The target was a PAAR motif-containing protein from Actinomycetes.

Target sequence: MVNVLTMDGTVTCGHVPPGTLRPTSAAKLAVRGFPVLVESSIAVIGPGCTAKQAGDAPCVKTGPIVAGRAVKLRAGGMPVILASLAGPTMGISGGVPGKLTVTAAQLKLVAS

Starting minibinder sequence: QDQMRLVNKSGRRYRLFINLDDATVEVVDDDDPDDPLTWELGNAAEQILMQNEKITEIEIKASSPAKRKALKKLKKEIKKLQ

Modelled complex:
């Protein structure tokens, strides 16, 4: 059982400074009025990440998810996204590729 | 207010409020009333039972015929799945 990600959760690219996920969700499943996230919710990384050296590019979007889709919980027919979310972000800062990094998730609703 | 009241096996009490326009159910835990959950109406029975072991009491208090019908359907689905 892992905490469910909702619109009030926080995901970054893991860089310093980080780009922060700008989620969107029309899901009707919600915790304290904050809709849960599905895969289409998590495509966009907001500003904050910076190129520091040649070959860098700031993170602006999520790459392919490798983990964090719920098996037993769906919203609108899509798996909800859990705090175990893992995968790349599309960017490099300081020569380091970005990775989806969950830094805050609500604690009431868990799923697997 | 039109609602369904649930008690689970542990004695925990919930109040459910249906929104037919959105096809949702708001679930209020009486022990944690400031943090309600909202479920899709079509999946609510399965999701309620996933978050709870077993529902031992169900009472419907609804005067709206449409809400009463929808809450009766939800009650039947909860009983069927457990």

All structures and binding outcomes described here were computed, and none was measured in an experiment.

## Step 1: Thr24

The first change put glutamate in place of the binder's Thr24, a strand residue that rested against target Lys28. This variant underperformed the starting design in predicted binding and was set aside. It could not be placed reliably on the target, so an opposite charge near the lysine was apparently not enough.

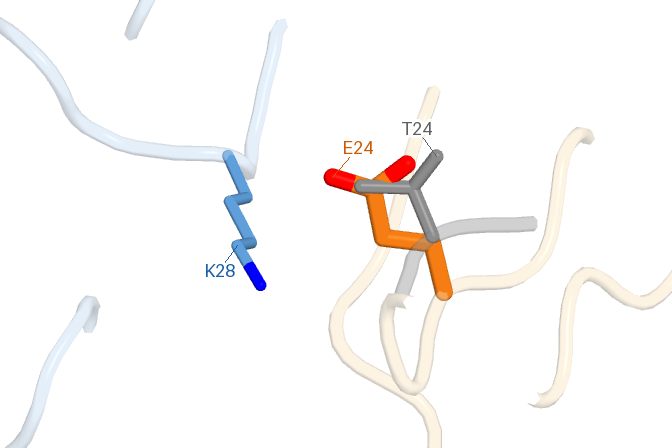
Glutamate (orange) in place of Thr24 (gray), with target Lys28 (blue). Here and below, any dashes link polar atoms that lie close in one sampled model; the text follows the consensus of the predictions, so the two can differ.

## Step 2: Trp39

Tyrosine went in place of Trp39, which reached from the binder's fourth strand to target Leu29, Leu73 and Leu109. Predicted affinity stood far above that of the start, and this variant became the working design. Tyrosine kept only the Leu29 contact, while binder Met50 now met target Leu73 and binder Gln51 hydrogen-bonded to the backbone of target Val110. The smaller ring may have let their helix settle closer.

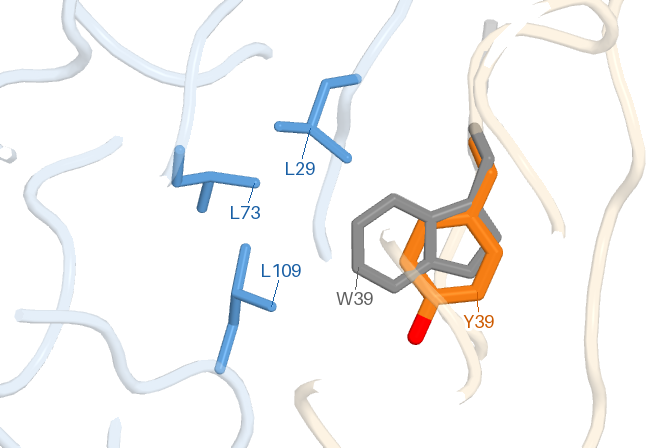
Tyrosine in place of Trp39, with target Leu29, Leu73 and Leu109.

## Step 3: Thr38

Binder Thr38 lay against target Ala30, and their backbones shared a hydrogen bond. Once tryptophan was introduced in its place, the design became a far weaker predicted binder. No dependable bound structure emerged, perhaps because the bulky ring obstructed the backbone pairing.

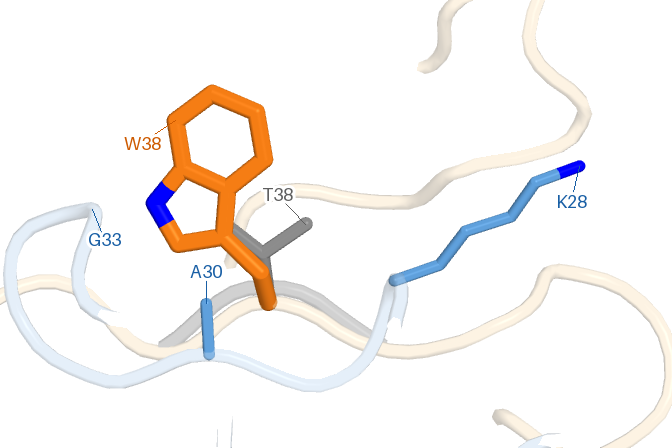
Tryptophan in place of Thr38, overlaid on the earlier pose, with target Lys28, Ala30 and Gly33.

## Step 4: Glu40

Aspartate went in place of Glu40, a fourth-strand residue hydrogen-bonded to the backbone of target Gly76. The variant fell far short of the working design in modelled binding. Its position on the target was uncertain. Aspartate keeps the charge but is one carbon shorter, suggesting that reach mattered.

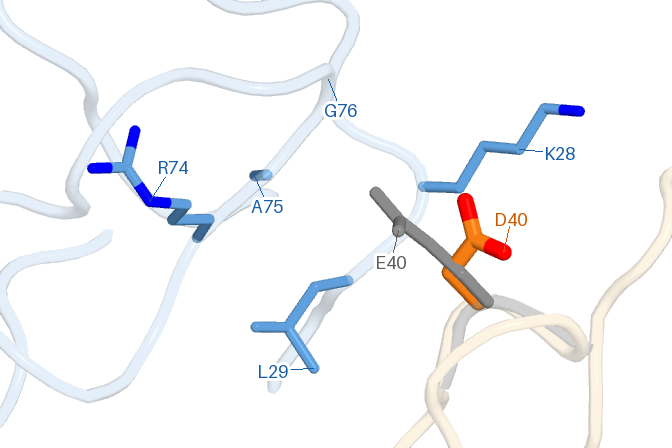
Aspartate in place of Glu40, with target Lys28, Leu29, Arg74, Ala75 and Gly76.

## Step 5: Tyr39

Lysine was tried in place of Tyr39, whose ring lay on target Leu29. Computed affinity stood far below that of the working design. The complex could not be modelled with confidence, and a flexible, charged side chain probably suited this hydrophobic patch poorly.

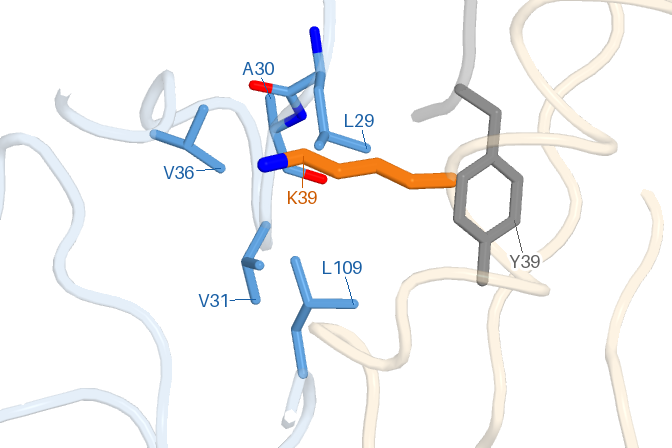
Lysine in place of Tyr39, overlaid on the earlier pose, with target Leu29, Val31, Val36 and Leu109.

## Step 6: Glu40

With asparagine in place of Glu40, the hydrogen-bond partner of target Gly76, the design became a much weaker predicted binder. No reliable binding arrangement was found. Asparagine can form hydrogen bonds, but it is shorter than glutamate and neutral, and either difference could have mattered.

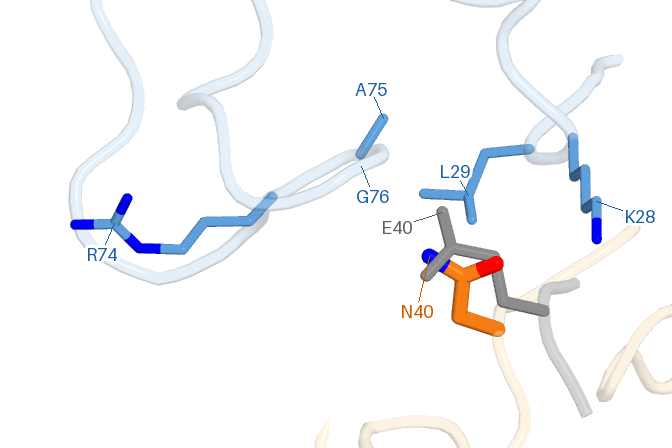
Asparagine in place of Glu40, with target Lys28, Leu29, Arg74, Ala75 and Gly76.

## Step 7: Leu37

Valine went in place of Leu37, a fourth-strand residue touching target Val31, Lys108 and Leu109. The variant far outperformed the working design in predicted binding and replaced it. Valine touched only Val31, and binder Met50 moved from target Leu73 to Met1. Side chains branched at the beta carbon favor strands, so valine may have steadied the segment that paired with the target.

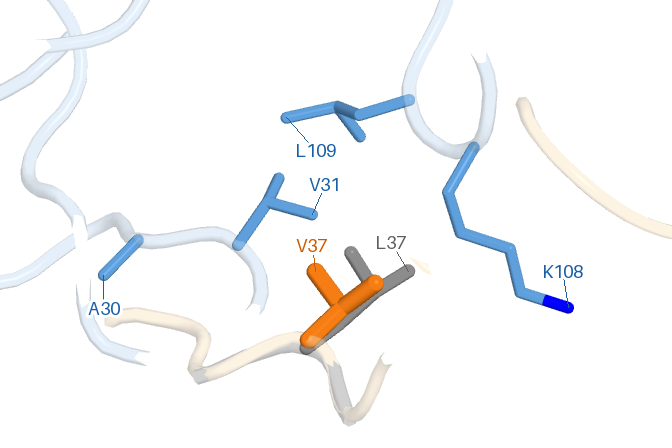
Valine in place of Leu37, with target Ala30, Val31, Lys108 and Leu109.

## Step 8: Glu53

Glycine went in place of Glu53, a binder loop residue with no persistent target contact. Predicted affinity stood above that of the working design, and the change was kept. Glycine made no lasting contact either, and binder Met50 lost touch with target Met1 and Ala111. The contacts did not explain the gain.

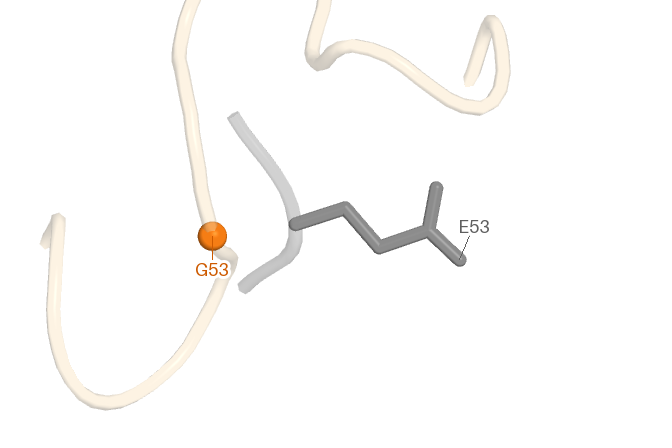
Glycine in place of Glu53, with no target residue near enough to draw.

## Step 9: Asp29

Asp29, on the binder's third strand, formed a salt bridge with target Lys108. Once proline took its place, expected binding became far weaker. Proline had no stable target contact, although binder Asp35 gained a bridge to Lys108. Lacking a backbone amide hydrogen, proline probably disturbed the strand.

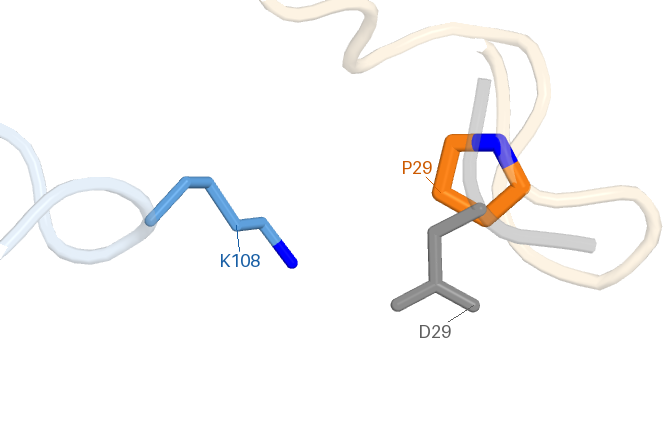
Proline in place of Asp29, with target Lys108.

## Step 10: Gln51

Histidine went in place of Gln51, a helix residue that touched target Leu109 and hydrogen-bonded to the Val110 backbone. The variant underperformed the working design in computed binding. Histidine lay against target Lys108 and Leu109 and bonded to the Lys108 backbone instead, suggesting that glutamine's link to Val110 was the more useful one.

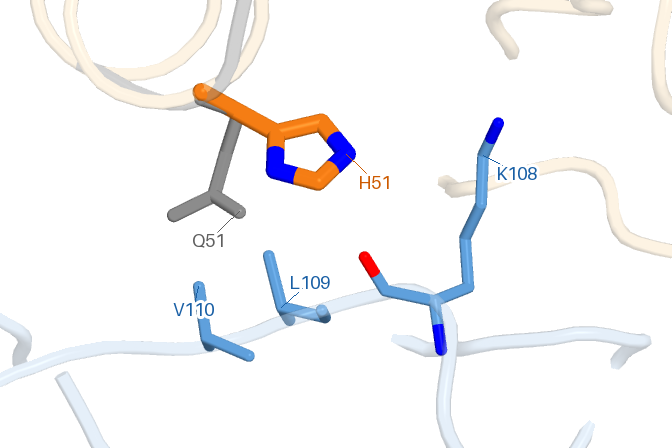
Histidine in place of Gln51, with target Lys108, Leu109 and Val110.

## Step 11: Val37

Isoleucine was tried in place of Val37, which by now leaned on target Lys108. Predicted affinity stood level with that of the working design, so valine stayed. Isoleucine also reached target Leu109, without evident benefit. Both residues are beta-branched, consistent with strand preference mattering more here than added contact.

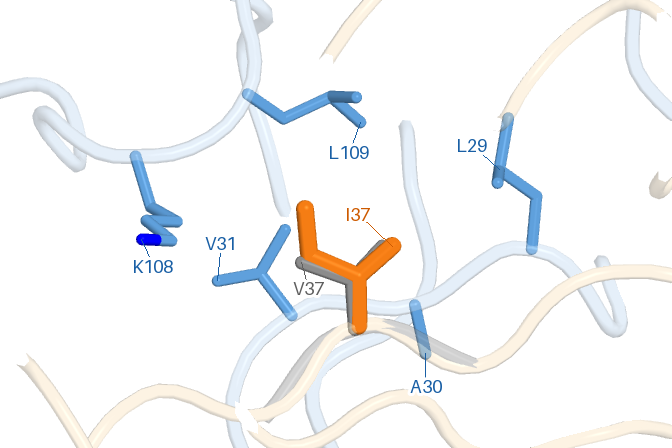
Isoleucine in place of Val37, with target Val31, Lys108 and Leu109.

## Step 12: Glu40

In the current working design, Glu40 rested against target Lys28. With serine in its place, the design became a far weaker predicted binder. Serine held no consistent contact and the binder shifted on the target, plausibly because so small a side chain could not anchor this end of the strand.

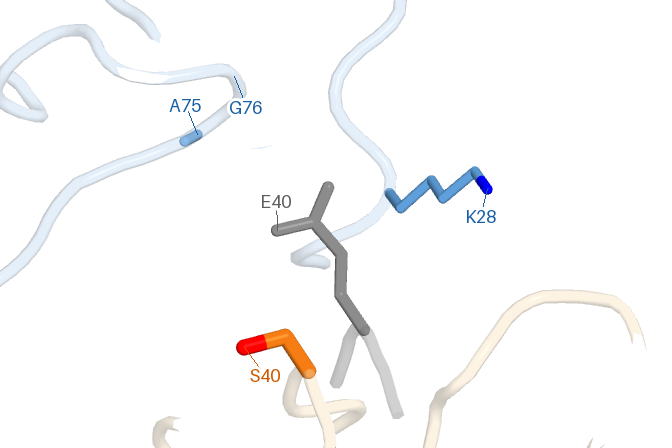
Serine in place of Glu40, with target Lys28, Ala75 and Gly76.

## Step 13: Tyr39

Isoleucine went in place of Tyr39, the binder's contact with target Leu29. This variant trailed the working design by a wide margin in modelled binding. Isoleucine only grazed Leu29. Taken with tryptophan and lysine, it suggested that the site preferred an aromatic ring of moderate size to hydrophobicity alone.

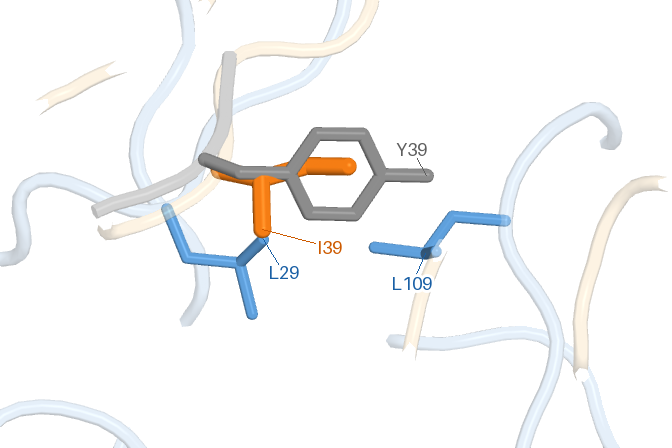
Isoleucine in place of Tyr39, with target Leu29 and Leu109.

## Step 14: Asp35

Glutamate went in place of Asp35, a loop residue that formed a salt bridge with target Arg32 and touched target Lys108. Expected affinity stood about level with that of the working design, which kept aspartate. Both contacts persisted, so the loop seemed to accommodate an acid of either length.

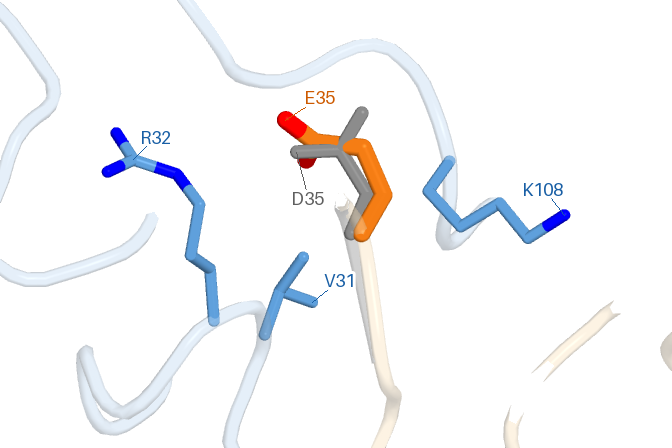
Glutamate in place of Asp35, with target Val31, Arg32 and Lys108.

## Step 15: Asp29

Once glutamine was introduced in place of Asp29, a salt-bridge partner of target Lys108, predicted binding became neither tighter nor weaker. Aspartate was retained. Glutamine hydrogen-bonded to the same lysine, and binder Gln47 gained a bond to the backbone of target Arg74. The charge thus appeared dispensable, supporting a backbone explanation for proline's effect.

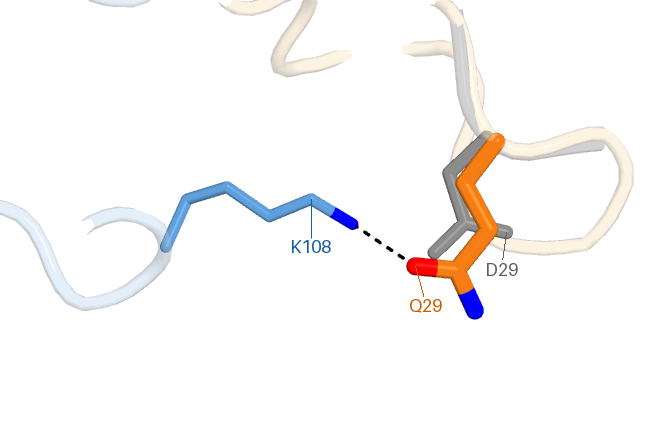
Glutamine in place of Asp29, with target Lys108.

## Step 16: Glu40

Leucine was tried in place of Glu40, which lay alongside target Lys28. The variant greatly underperformed the working design in predicted binding. Leucine still touched Lys28, so packing alone seemed insufficient. Together, the replacements at this position pointed to a need for both glutamate's length and its carboxylate.

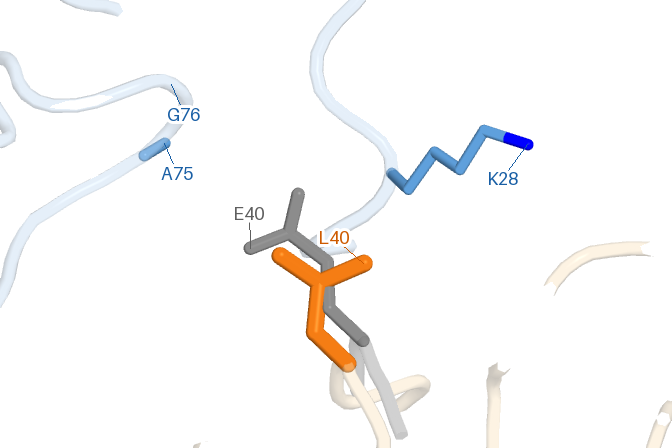
Leucine in place of Glu40, with target Lys28, Ala75 and Gly76.

## Step 17: Gln47

Alanine went in place of Gln47, a helix residue resting on target Leu73. Computed affinity was on a par with that of the working design, and glutamine stayed. Alanine scarcely reached Leu73, while binder Glu40 and Gln51 gained packing against target Ala75 and Val110, respectively. Either the original contact contributed little or these offset its loss.

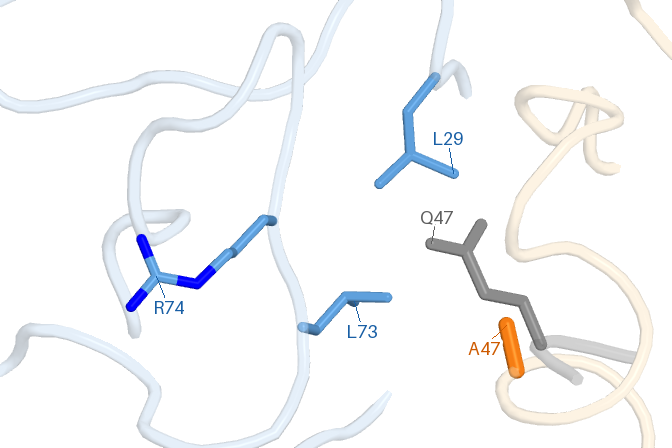
Alanine in place of Gln47, with target Leu29, Leu73 and Arg74.

## Step 18: Asp34

Binder Asp34 sat in a loop and only brushed target Arg32. With asparagine in its place, modelled binding became neither stronger nor weaker, and the change was not kept. Asparagine made the same glancing contact, so charge probably mattered little there.

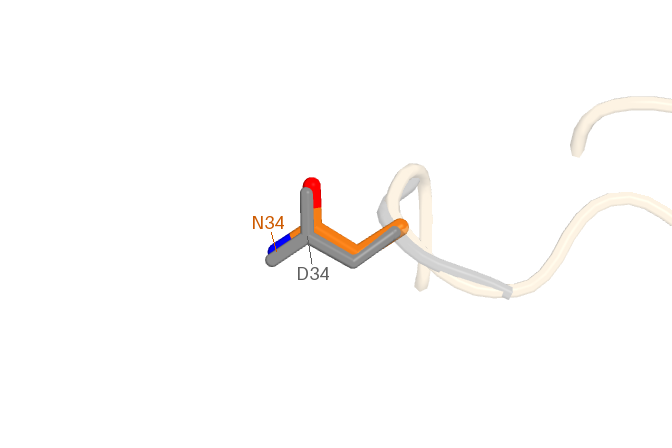
Asparagine in place of Asp34, with no target residue near enough to draw.

## The resulting design

The best design overall carried valine in place of Leu37, tyrosine in place of Trp39 and glycine in place of Glu53. Its predicted binding was far better than that of the start, and its interface was modelled with confidence.

Final sequence: QDQMRLVNKSGRRYRLFINLDDATVEVVDDDDPDDPVTYELGNAAEQILMQNGKITEIEIKASSPAKRKALKKLKKEIKKLQ

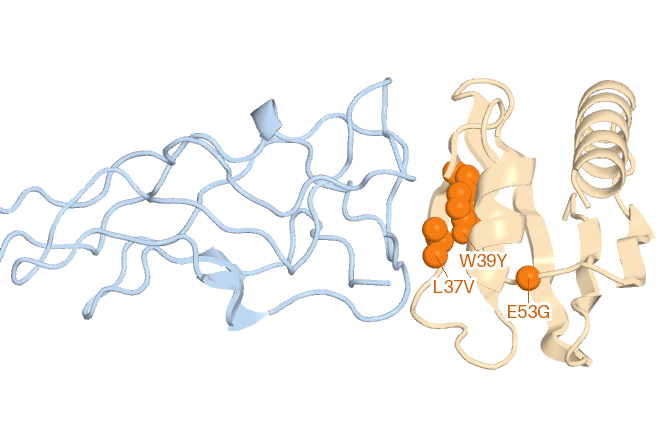
The final complex, with the target in pale blue, the binder in pale orange and the side chains that differ from the start as orange spheres.

The predictions favored a binder that paired its backbone with a target loop, Pro36 with target Arg32 and Thr38 with target Ala30. Along that stretch of the binder they preferred beta-branched valine or isoleucine at 37, threonine over tryptophan at 38, tyrosine at 39 against target Leu29, and glutamate at 40 beside target Lys28.

Around this core, they favored binder Thr24 against target Lys28, binder Gln51 bonded to the backbone of target Val110 and, for unclear reasons, glycine at 53. Acidic binder residues at 29, 32 and 35 faced the target's basic Arg32 and Lys108, though glutamine served equally well at 29 and glutamate at 35. Binder positions 34 and 47 tolerated the changes tried.

The changes to avoid, on these predictions, were proline at 29, a large ring at 38, an oversized or nonaromatic residue at 39, and a shorter or hydrophobic one at 40. Glutamate at 24 and histidine at 51 carried smaller but clear predicted costs.